# Nanobody variants against ribosomal protein eL13

Target, large ribosomal subunit protein eL13 from the TACK group: MEPPKAIVKKPRLVKLGPVDPGVRRGRGFSLGELAEAGLDAKKARKLGLHVDTRRRTVHPWNVEALKKYIERLREAGVEV

Starting nanobody (VHH): EVQLVESGGGVVQPGGSLRLSCAASGFTIWDYNMHWYRQAAGIERELIASIIPVGIPFYVDSVKGRFTISRDNSENTMYLQMNSLRAEDTGLYYCAKEEGHIKEPHPSYSQDSYVWGQGTLVTVSS

Computed backbone of the complex, before any changes:
Amino acid sequence: MEPPKAIVKKPRLVKLGPVDPGVRRGRGFSLGELAEAGLDAKKARKLGLHVDTRRRTVHPWNVEALKKYIERLREAGVEV
Amino acid sequence: EVQLVESGGGVVQPGGSLRLSCAASGFTIWDYNMHWYRQAAGIERELIASIIPVGIPFYVDSVKGRFTISRDNSENTMYLQMNSLRAEDTGLYYCAKEEGHIKEPHPSYSQDSYVWGQGTLVTVSS
Repeated sequence: MEPPKAIVKKPRLVKLGPVDPGVRRGRGFSLGELAEAGLDAKKARKLGLHVDTRRRTVHPWNVEALKKYIERLREAGVEV
Repeated sequence: EVQLVESGGGVVQPGGSLRLSCAASGFTIWDYNMHWYRQAAGIERELIASIIPVGIPFYVDSVKGRFTISRDNSENTMYLQMNSLRAEDTGLYYCAKEEGHIKEPHPSYSQDSYVWGQGTLVTVSS
């Protein structure tokens, strides 16, 4: 499984339809999202993750994607 | 100018081996997620292998155990060693560079801008 990409919401879209969600690929994971997964920006970049140092939001779906990725890496013997 | 040039394709019998090369210029390959894709006739390009900056490889199930992605940082070159080739491995093989960190904010980030090579043809036939 390739490194996950960060998903962000548009500020004006609070509801998602089945075929047109108000989300899009973000620039990268926020520092808060990385920290909740036990990563700093330097380590994240080495692991192939994109980092956005300006975004301050912490989305639970991004934290979950990061944790799943880290678990997959640990199962493959990668030091994280 | 960022460029990728694939080489090493050819005609090989089932069970044979080939090593593909992807020579990179204009950037350092160990700073980016790098990929191999293939495209069979009538099918969309499919990802087959990746290597991330720390050097960890990823493979799709159909090539695990048969293909090995690697790189030689001193030559700025990525490789795909293909063993135990099958007829279904026939196709045009591309290397790709994933976009790095975006320095400026954009209002929409739907797709990374990959840079693609021209491809090298692999034919597996009797």

The site centres on target residues Arg45 to His50, where a helix runs into a loop. On one side lie the target's N-terminus and a hydrophobic patch including Leu73 and Val78, which the binder's CDR2 covers. CDR3 meets a more basic surface, including target Lys5, Arg25 and Arg27, while CDR1 reaches target Gly48.

Numbering is sequential along each chain. All structures are computer models, and the effects on binding are predicted from them rather than measured.

## Proline 53 to valine, histidine 101 to aspartate, glutamate 104 to aspartate

This triple mutation is predicted to be strongly deleterious. In the starting baseline, CDR2's Pro53 rests against target Lys46. In CDR3, His101 hydrogen-bonds to target Arg45 and touches target His50, while Glu104 grazes target Arg27. The variant cannot be placed reliably, and the three effects cannot be separated here.

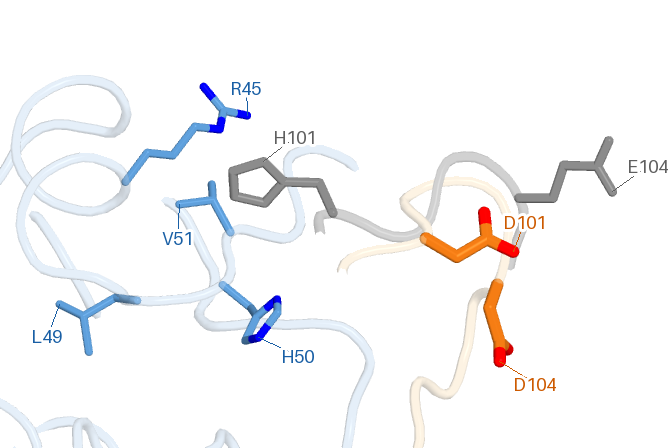
Histidine 101 to aspartate and glutamate 104 to aspartate, overlaid on the baseline pose near target Arg45 and His50, with old side chains gray, new ones orange and target residues blue. Here and below, any dashes link polar atoms that lie close in one sampled model; some don't hold up in repeat predictions, and the text doesn't count them.

## Glutamate 98 to tyrosine

Affinity is expected to fall sharply with this CDR3 mutation. Binder Glu98 forms a salt bridge with target Lys5 and a hydrogen bond with target His50. Tyrosine removes the charge and adds a bulky ring, either of which could explain why no dependable complex emerges.

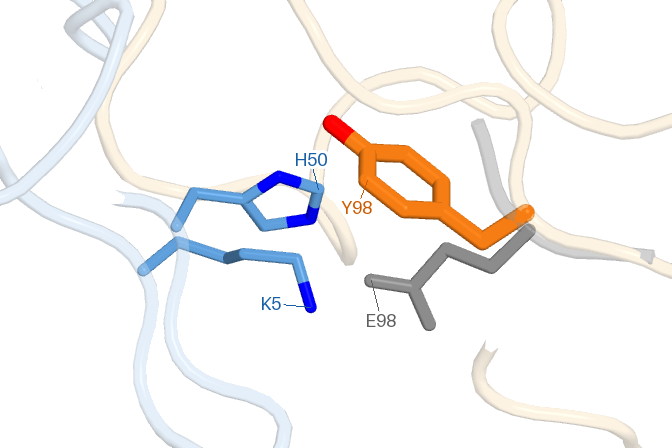
Glutamate 98 to tyrosine, overlaid on the baseline pose beside target Lys5 and His50.

## Histidine 101 to glutamine

The prediction for this CDR3 mutation is neutral, so the baseline stands. Glutamine replaces histidine's contacts with a backbone hydrogen bond to target Arg45 and a hydrogen bond to target His50. Elsewhere, new packing appears while binder Asp112 loses its salt bridge to target Arg25. The gains and losses may cancel, and the histidine ring seems dispensable.

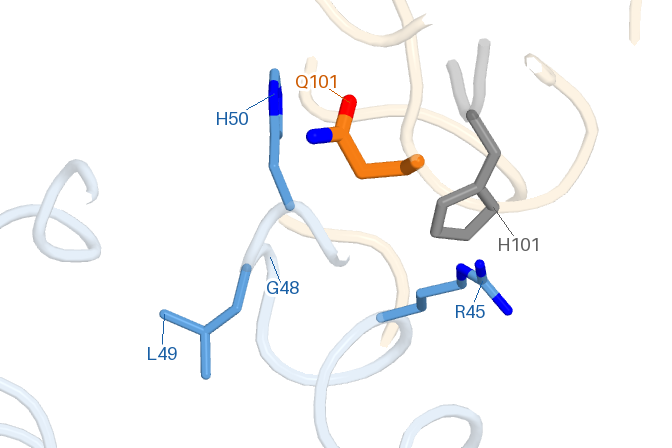
Histidine 101 to glutamine, near target Arg45, Gly48 and His50.

## Glutamate 99 to arginine, isoleucine 102 to phenylalanine

Together, these CDR3 mutations are expected to reduce affinity. Binder residue 99 only brushes target His50 with either side chain, while residue 102 moves from target Arg27 to target Arg45. Binder His106 picks up the vacated arginine, but binder Asp112 loses its salt bridge, suggesting an unfavorable rearrangement of the loop.

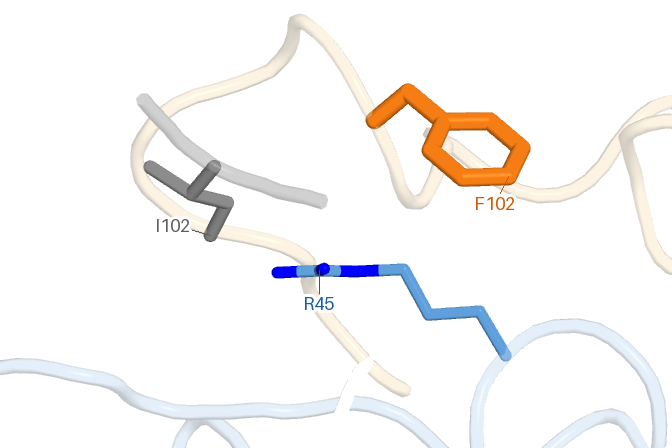
Isoleucine 102 to phenylalanine, beside target Arg45.

## Valine 54 to isoleucine, phenylalanine 58 to tyrosine

This CDR2 pair is predicted to be deleterious. Binder residue 54 keeps its backbone hydrogen bond to target Lys46 but now leans on target Leu47. The ring at 58 stays on target Met1 and trades target Leu73 for Glu2. The pose shifts, and binder Asp112 loses its salt bridge. A hydroxyl may suit the hydrophobic patch poorly, though this variant does not isolate it.

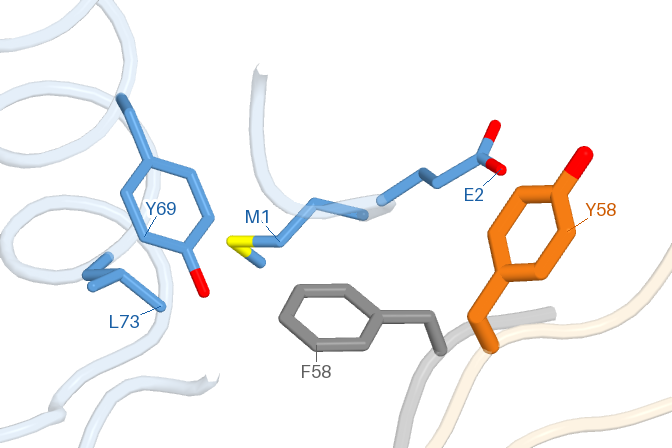
Phenylalanine 58 to tyrosine, among target Met1, Glu2, Tyr69 and Leu73.

## Proline 53 to valine

On its own, this CDR2 mutation is expected to reduce affinity greatly. Proline lies against target Lys46, whereas valine yields no credible pose. Because proline restricts the backbone, it may hold the turn that presents its neighbors to the target. This mutation could suffice to explain the first variant's result.

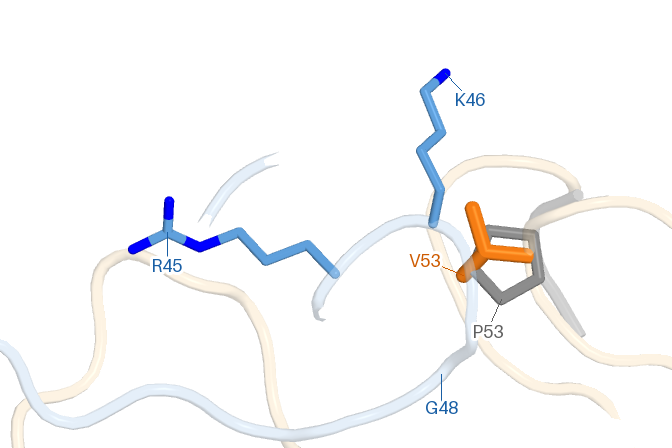
Proline 53 to valine, overlaid on the baseline pose near target Arg45, Lys46 and Gly48.

## Histidine 101 to aspartate

Taken alone, this CDR3 mutation is predicted to be beneficial, and it enters the baseline. Aspartate gives up histidine's hydrogen bond and packing, and only skims target Arg45. As the pose shifts, binder Val54 gains target Leu47, binder Phe58 gains target Pro3, and binder His106 hydrogen-bonds to target Arg54, although binder Glu98 loses its salt bridge.

A negative charge plausibly suits this basic surface, but the local contacts do not explain the gain. In the first variant, the accompanying mutations masked this benefit.

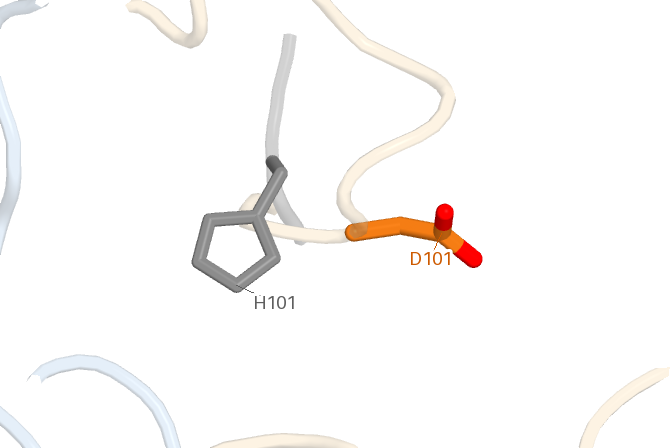
Histidine 101 to aspartate, with the earlier binder overlaid on the new pose.

## Isoleucine 56 to histidine, glutamate 99 to arginine

A large loss of affinity is predicted for this pair, and the baseline is unchanged. The nanobody adopts a different pose, with CDR2 residue 56 leaving target Val78 for target Trp61. CDR3 residue 99, previously without a stable partner, just reaches target Arg25. With the whole binder displaced, neither mutation can be singled out.

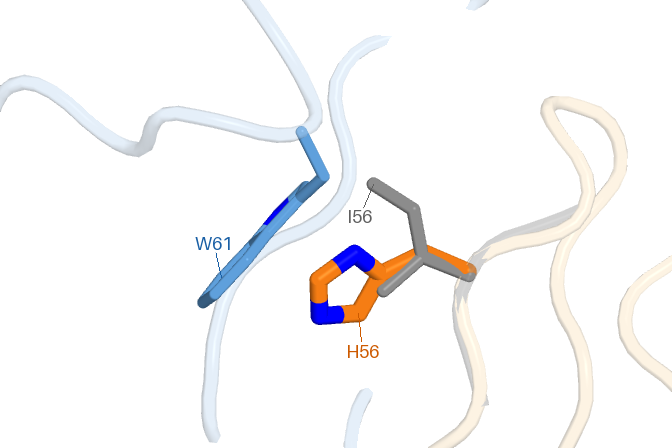
Isoleucine 56 to histidine, beside target Trp61 in the variant's pose.

## Tryptophan 30 to serine, isoleucine 56 to histidine

This combination is expected to enhance affinity, and both mutations are carried forward. In CDR2, His56 keeps isoleucine's contact with target Val78 and adds target Leu73, while Phe58 gains target Tyr69. CDR1 residue 30 has no lasting target contact in either form. Fuller coverage of the hydrophobic patch is a plausible cause, but serine could also contribute indirectly.

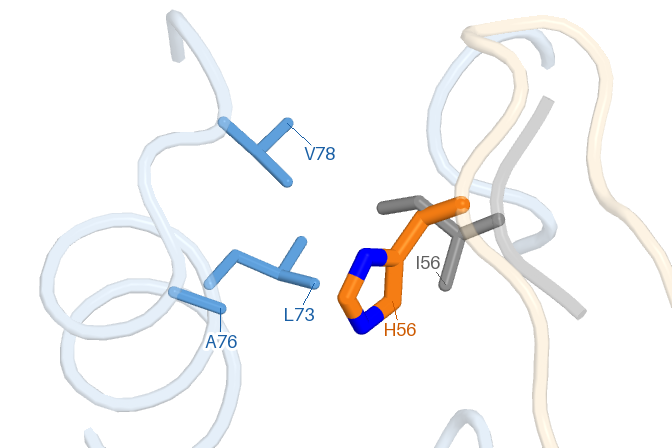
Isoleucine 56 to histidine, near target Leu73, Ala76 and Val78.

## Asparagine 33 to methionine, valine 54 to isoleucine

The predicted effect of this pair is deleterious. CDR1's Asn33 hydrogen-bonds to the backbone of target Gly48, whereas methionine loses that bond and touches target Pro3. In CDR2, Ile54 retains the backbone bond to target Lys46 and extends to target Val78. The missing polar contact is the likelier cost.

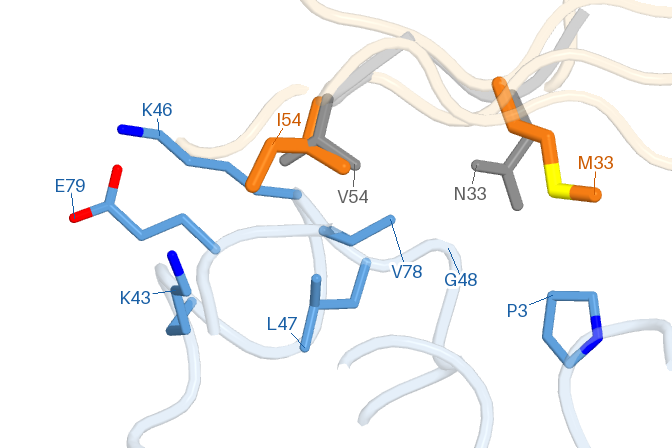
Asparagine 33 to methionine and valine 54 to isoleucine, near target Pro3, Lys46, Gly48 and Val78.

## Isoleucine 52 to phenylalanine

This CDR2 mutation is predicted to be severely deleterious. Binder Ile52 fits against target Leu47 and Gly48 at the middle of the site, and the variant has no trustworthy pose. There is probably too little room for a rigid aromatic ring so close to the target backbone.

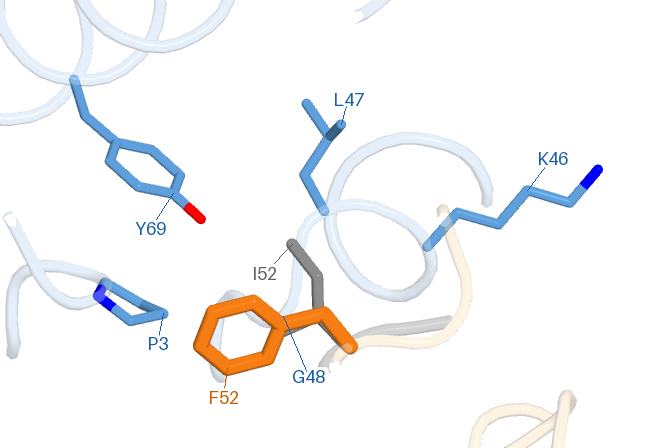
Isoleucine 52 to phenylalanine, overlaid on the baseline pose near target Pro3, Leu47 and Gly48.

## Histidine 56 to tryptophan, isoleucine 102 to glutamine, histidine 106 to glutamine

Lower affinity is expected from these three mutations. In CDR2, Trp56 keeps target Val78 but exchanges target Leu73 for Ala76. In CDR3, residue 102 moves from target Lys42 to Arg27, and residue 106 loses its hydrogen bond and packing with target Arg54. A new bond from binder Asp101 to the backbone of target Val51 apparently does not compensate.

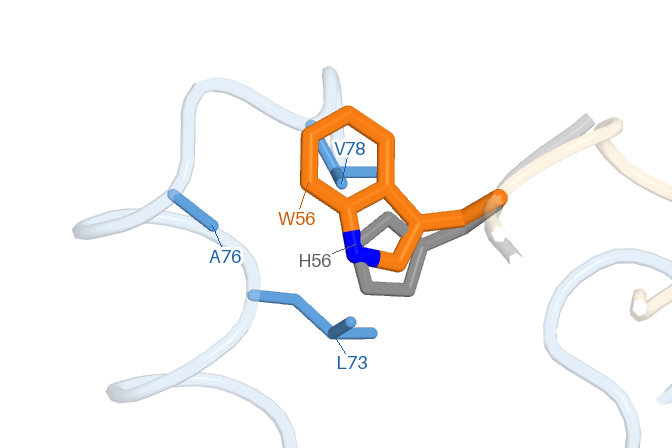
Histidine 56 to tryptophan, near target Leu73, Ala76 and Val78.

## Asparagine 33 to leucine

Leucine at this CDR1 position is predicted to be deleterious. Like methionine, it abandons target Gly48 for target Pro3, and this time no other contacts change. Leucine is close to asparagine in size and shape but has no amide, which points to the hydrogen bond as the feature that matters.

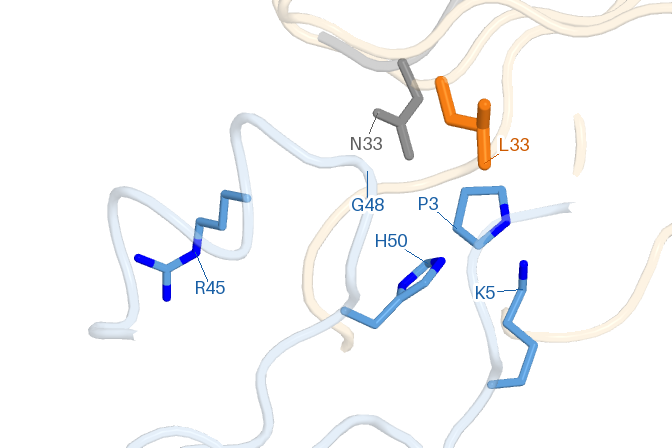
Asparagine 33 to leucine, near target Pro3, Gly48 and His50.

## Glutamate 99 to arginine, tyrosine 109 to phenylalanine, serine 113 to aspartate

These CDR3 mutations are together expected to enhance affinity, and all three join the baseline. Where glutamate had no stable contact, binder Arg99 hydrogen-bonds to the backbone of target Arg27 and engages target His50 through hydrogen bonds and packing. Binder residue 109 releases target Arg27, His50 and Val51, and binder Asp101 takes over the backbone bond to that valine. Binder residue 113 still has no steady partner.

Removing the tyrosine hydroxyl may free this surface for other loop residues. Arg99 also appears in two variants predicted to be deleterious, so its value seems to depend on context.

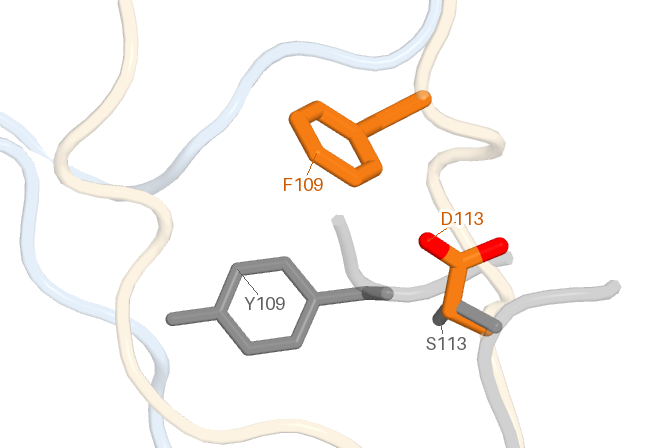
Tyrosine 109 to phenylalanine and serine 113 to aspartate, with the earlier binder overlaid on the new pose.

## Asparagine 33 to glutamate, proline 53 to valine

This variant is predicted to be strongly deleterious. It alters both CDR1's bond to target Gly48 and CDR2's contact with target Lys46, and no reliable complex results. Valine 53 alone has a similarly large effect on the starting design, so little can be concluded about glutamate.

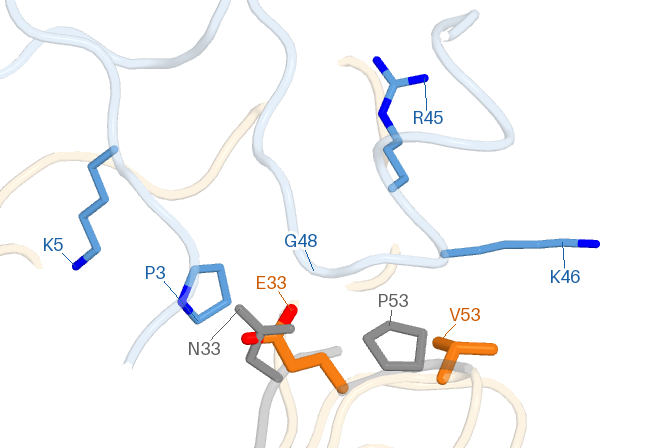
Asparagine 33 to glutamate and proline 53 to valine, near target Lys5, Lys46 and Gly48.

## Isoleucine 52 to valine, glutamate 98 to leucine, histidine 106 to isoleucine

A steep drop in affinity is expected here. In the baseline, binder Ile52 contacts target Pro3, Leu47 and Gly48, binder Glu98 again pairs with target Lys5, and binder His106 only grazes target Arg27. The variant's placement is uncertain. Loss of the acid at 98 would fit the earlier tyrosine result, though trimming residue 52 may also matter.

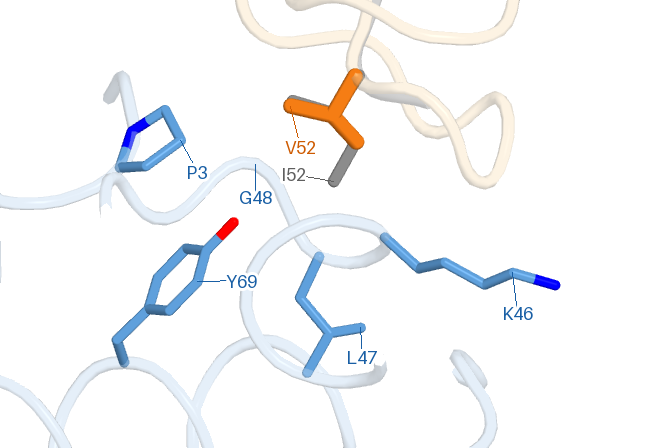
Isoleucine 52 to valine, near target Pro3, Leu47 and Gly48.

## Asparagine 33 to threonine, lysine 103 to tyrosine, glutamine 111 to tryptophan

This set is expected to reduce affinity. Threonine in CDR1 is polar but perhaps too short, as the bond to target Gly48 disappears. In CDR3, Tyr103 gains a contact with target Arg54, residue 111 loses target Arg25, and Arg99 loses its backbone bond to target His50. The cost may be shared between the loops.

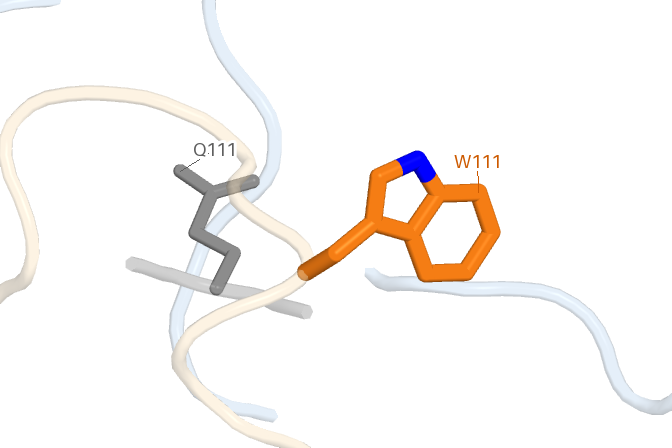
Glutamine 111 to tryptophan, with the earlier binder overlaid on the new pose.

## Isoleucine 52 to lysine, arginine 99 to proline, isoleucine 102 to threonine

The prediction for this combination is highly deleterious, with no dependable pose. Lysine brings a charge to CDR2's nonpolar contact with target Pro3 and Leu47. In CDR3, proline cannot reproduce arginine's hydrogen bonding to target Arg27 and His50, and threonine shrinks the side chain resting on target Arg27. Any of these could be responsible.

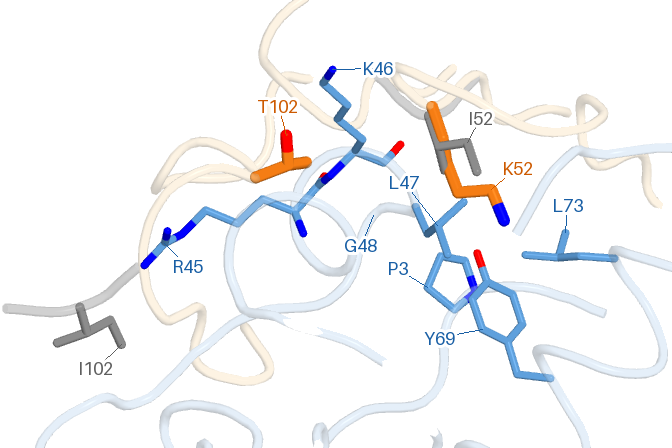
Isoleucine 52 to lysine and isoleucine 102 to threonine, overlaid on the baseline pose with target Pro3, Arg45 and Leu47.

## Valine 54 to isoleucine

By itself, this CDR2 mutation is predicted to be neutral, and valine stays. Isoleucine preserves the backbone bond to target Lys46 and adds packing against target Lys46, Leu47 and Val78, so extra contact need not improve predicted affinity. The result also suggests that its partners caused the losses in the two earlier pairs, although those baselines differ.

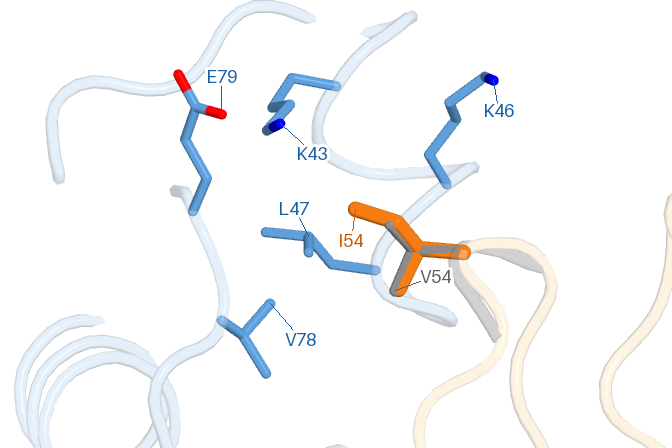
Valine 54 to isoleucine, near target Lys46, Leu47 and Val78.

## The resulting design

The best design combines tryptophan 30 to serine, isoleucine 56 to histidine, glutamate 99 to arginine, histidine 101 to aspartate, tyrosine 109 to phenylalanine and serine 113 to aspartate. Together they are expected to enhance affinity greatly over the start, and the interface is modelled with confidence.

Final sequence: EVQLVESGGGVVQPGGSLRLSCAASGFTISDYNMHWYRQAAGIERELIASIIPVGHPFYVDSVKGRFTISRDNSENTMYLQMNSLRAEDTGLYYCAKERGDIKEPHPSFSQDDYVWGQGTLVTVSS

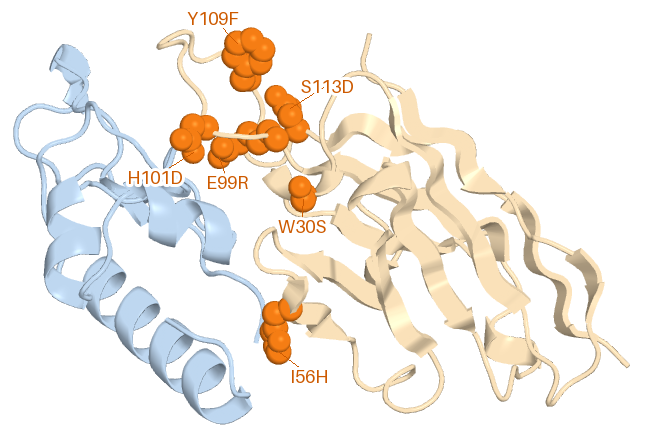
The final complex, with the target pale blue, the binder pale orange and the mutated side chains as orange spheres.

## What this target wants from a binder

At the centre, the predictions favor a close fit to target Lys46 through Gly48. On the binder, that means an amide at Asn33, a medium-sized aliphatic side chain at Ile52, proline at 53, and a backbone hydrogen bond from 54, where valine or isoleucine serves. Binder His56 and Phe58 are the preferred cover for the adjoining hydrophobic patch.

On the basic side, they favor an acidic CDR3. In the final model, binder Glu98, Asp101 and Asp112 form salt bridges with target Lys5, Arg45 and Arg25, respectively. Binder Arg99 adds hydrogen bonds and is best kept together with Phe109 and Asp113.

The predictions argue against hydrophobic replacements at binder position 33, an aromatic ring at 52, valine at 53 and removal of the acid at 98. A charge at 52 and a hydroxyl at 58 also look unfavorable, though the evidence for those comes only from combined mutations.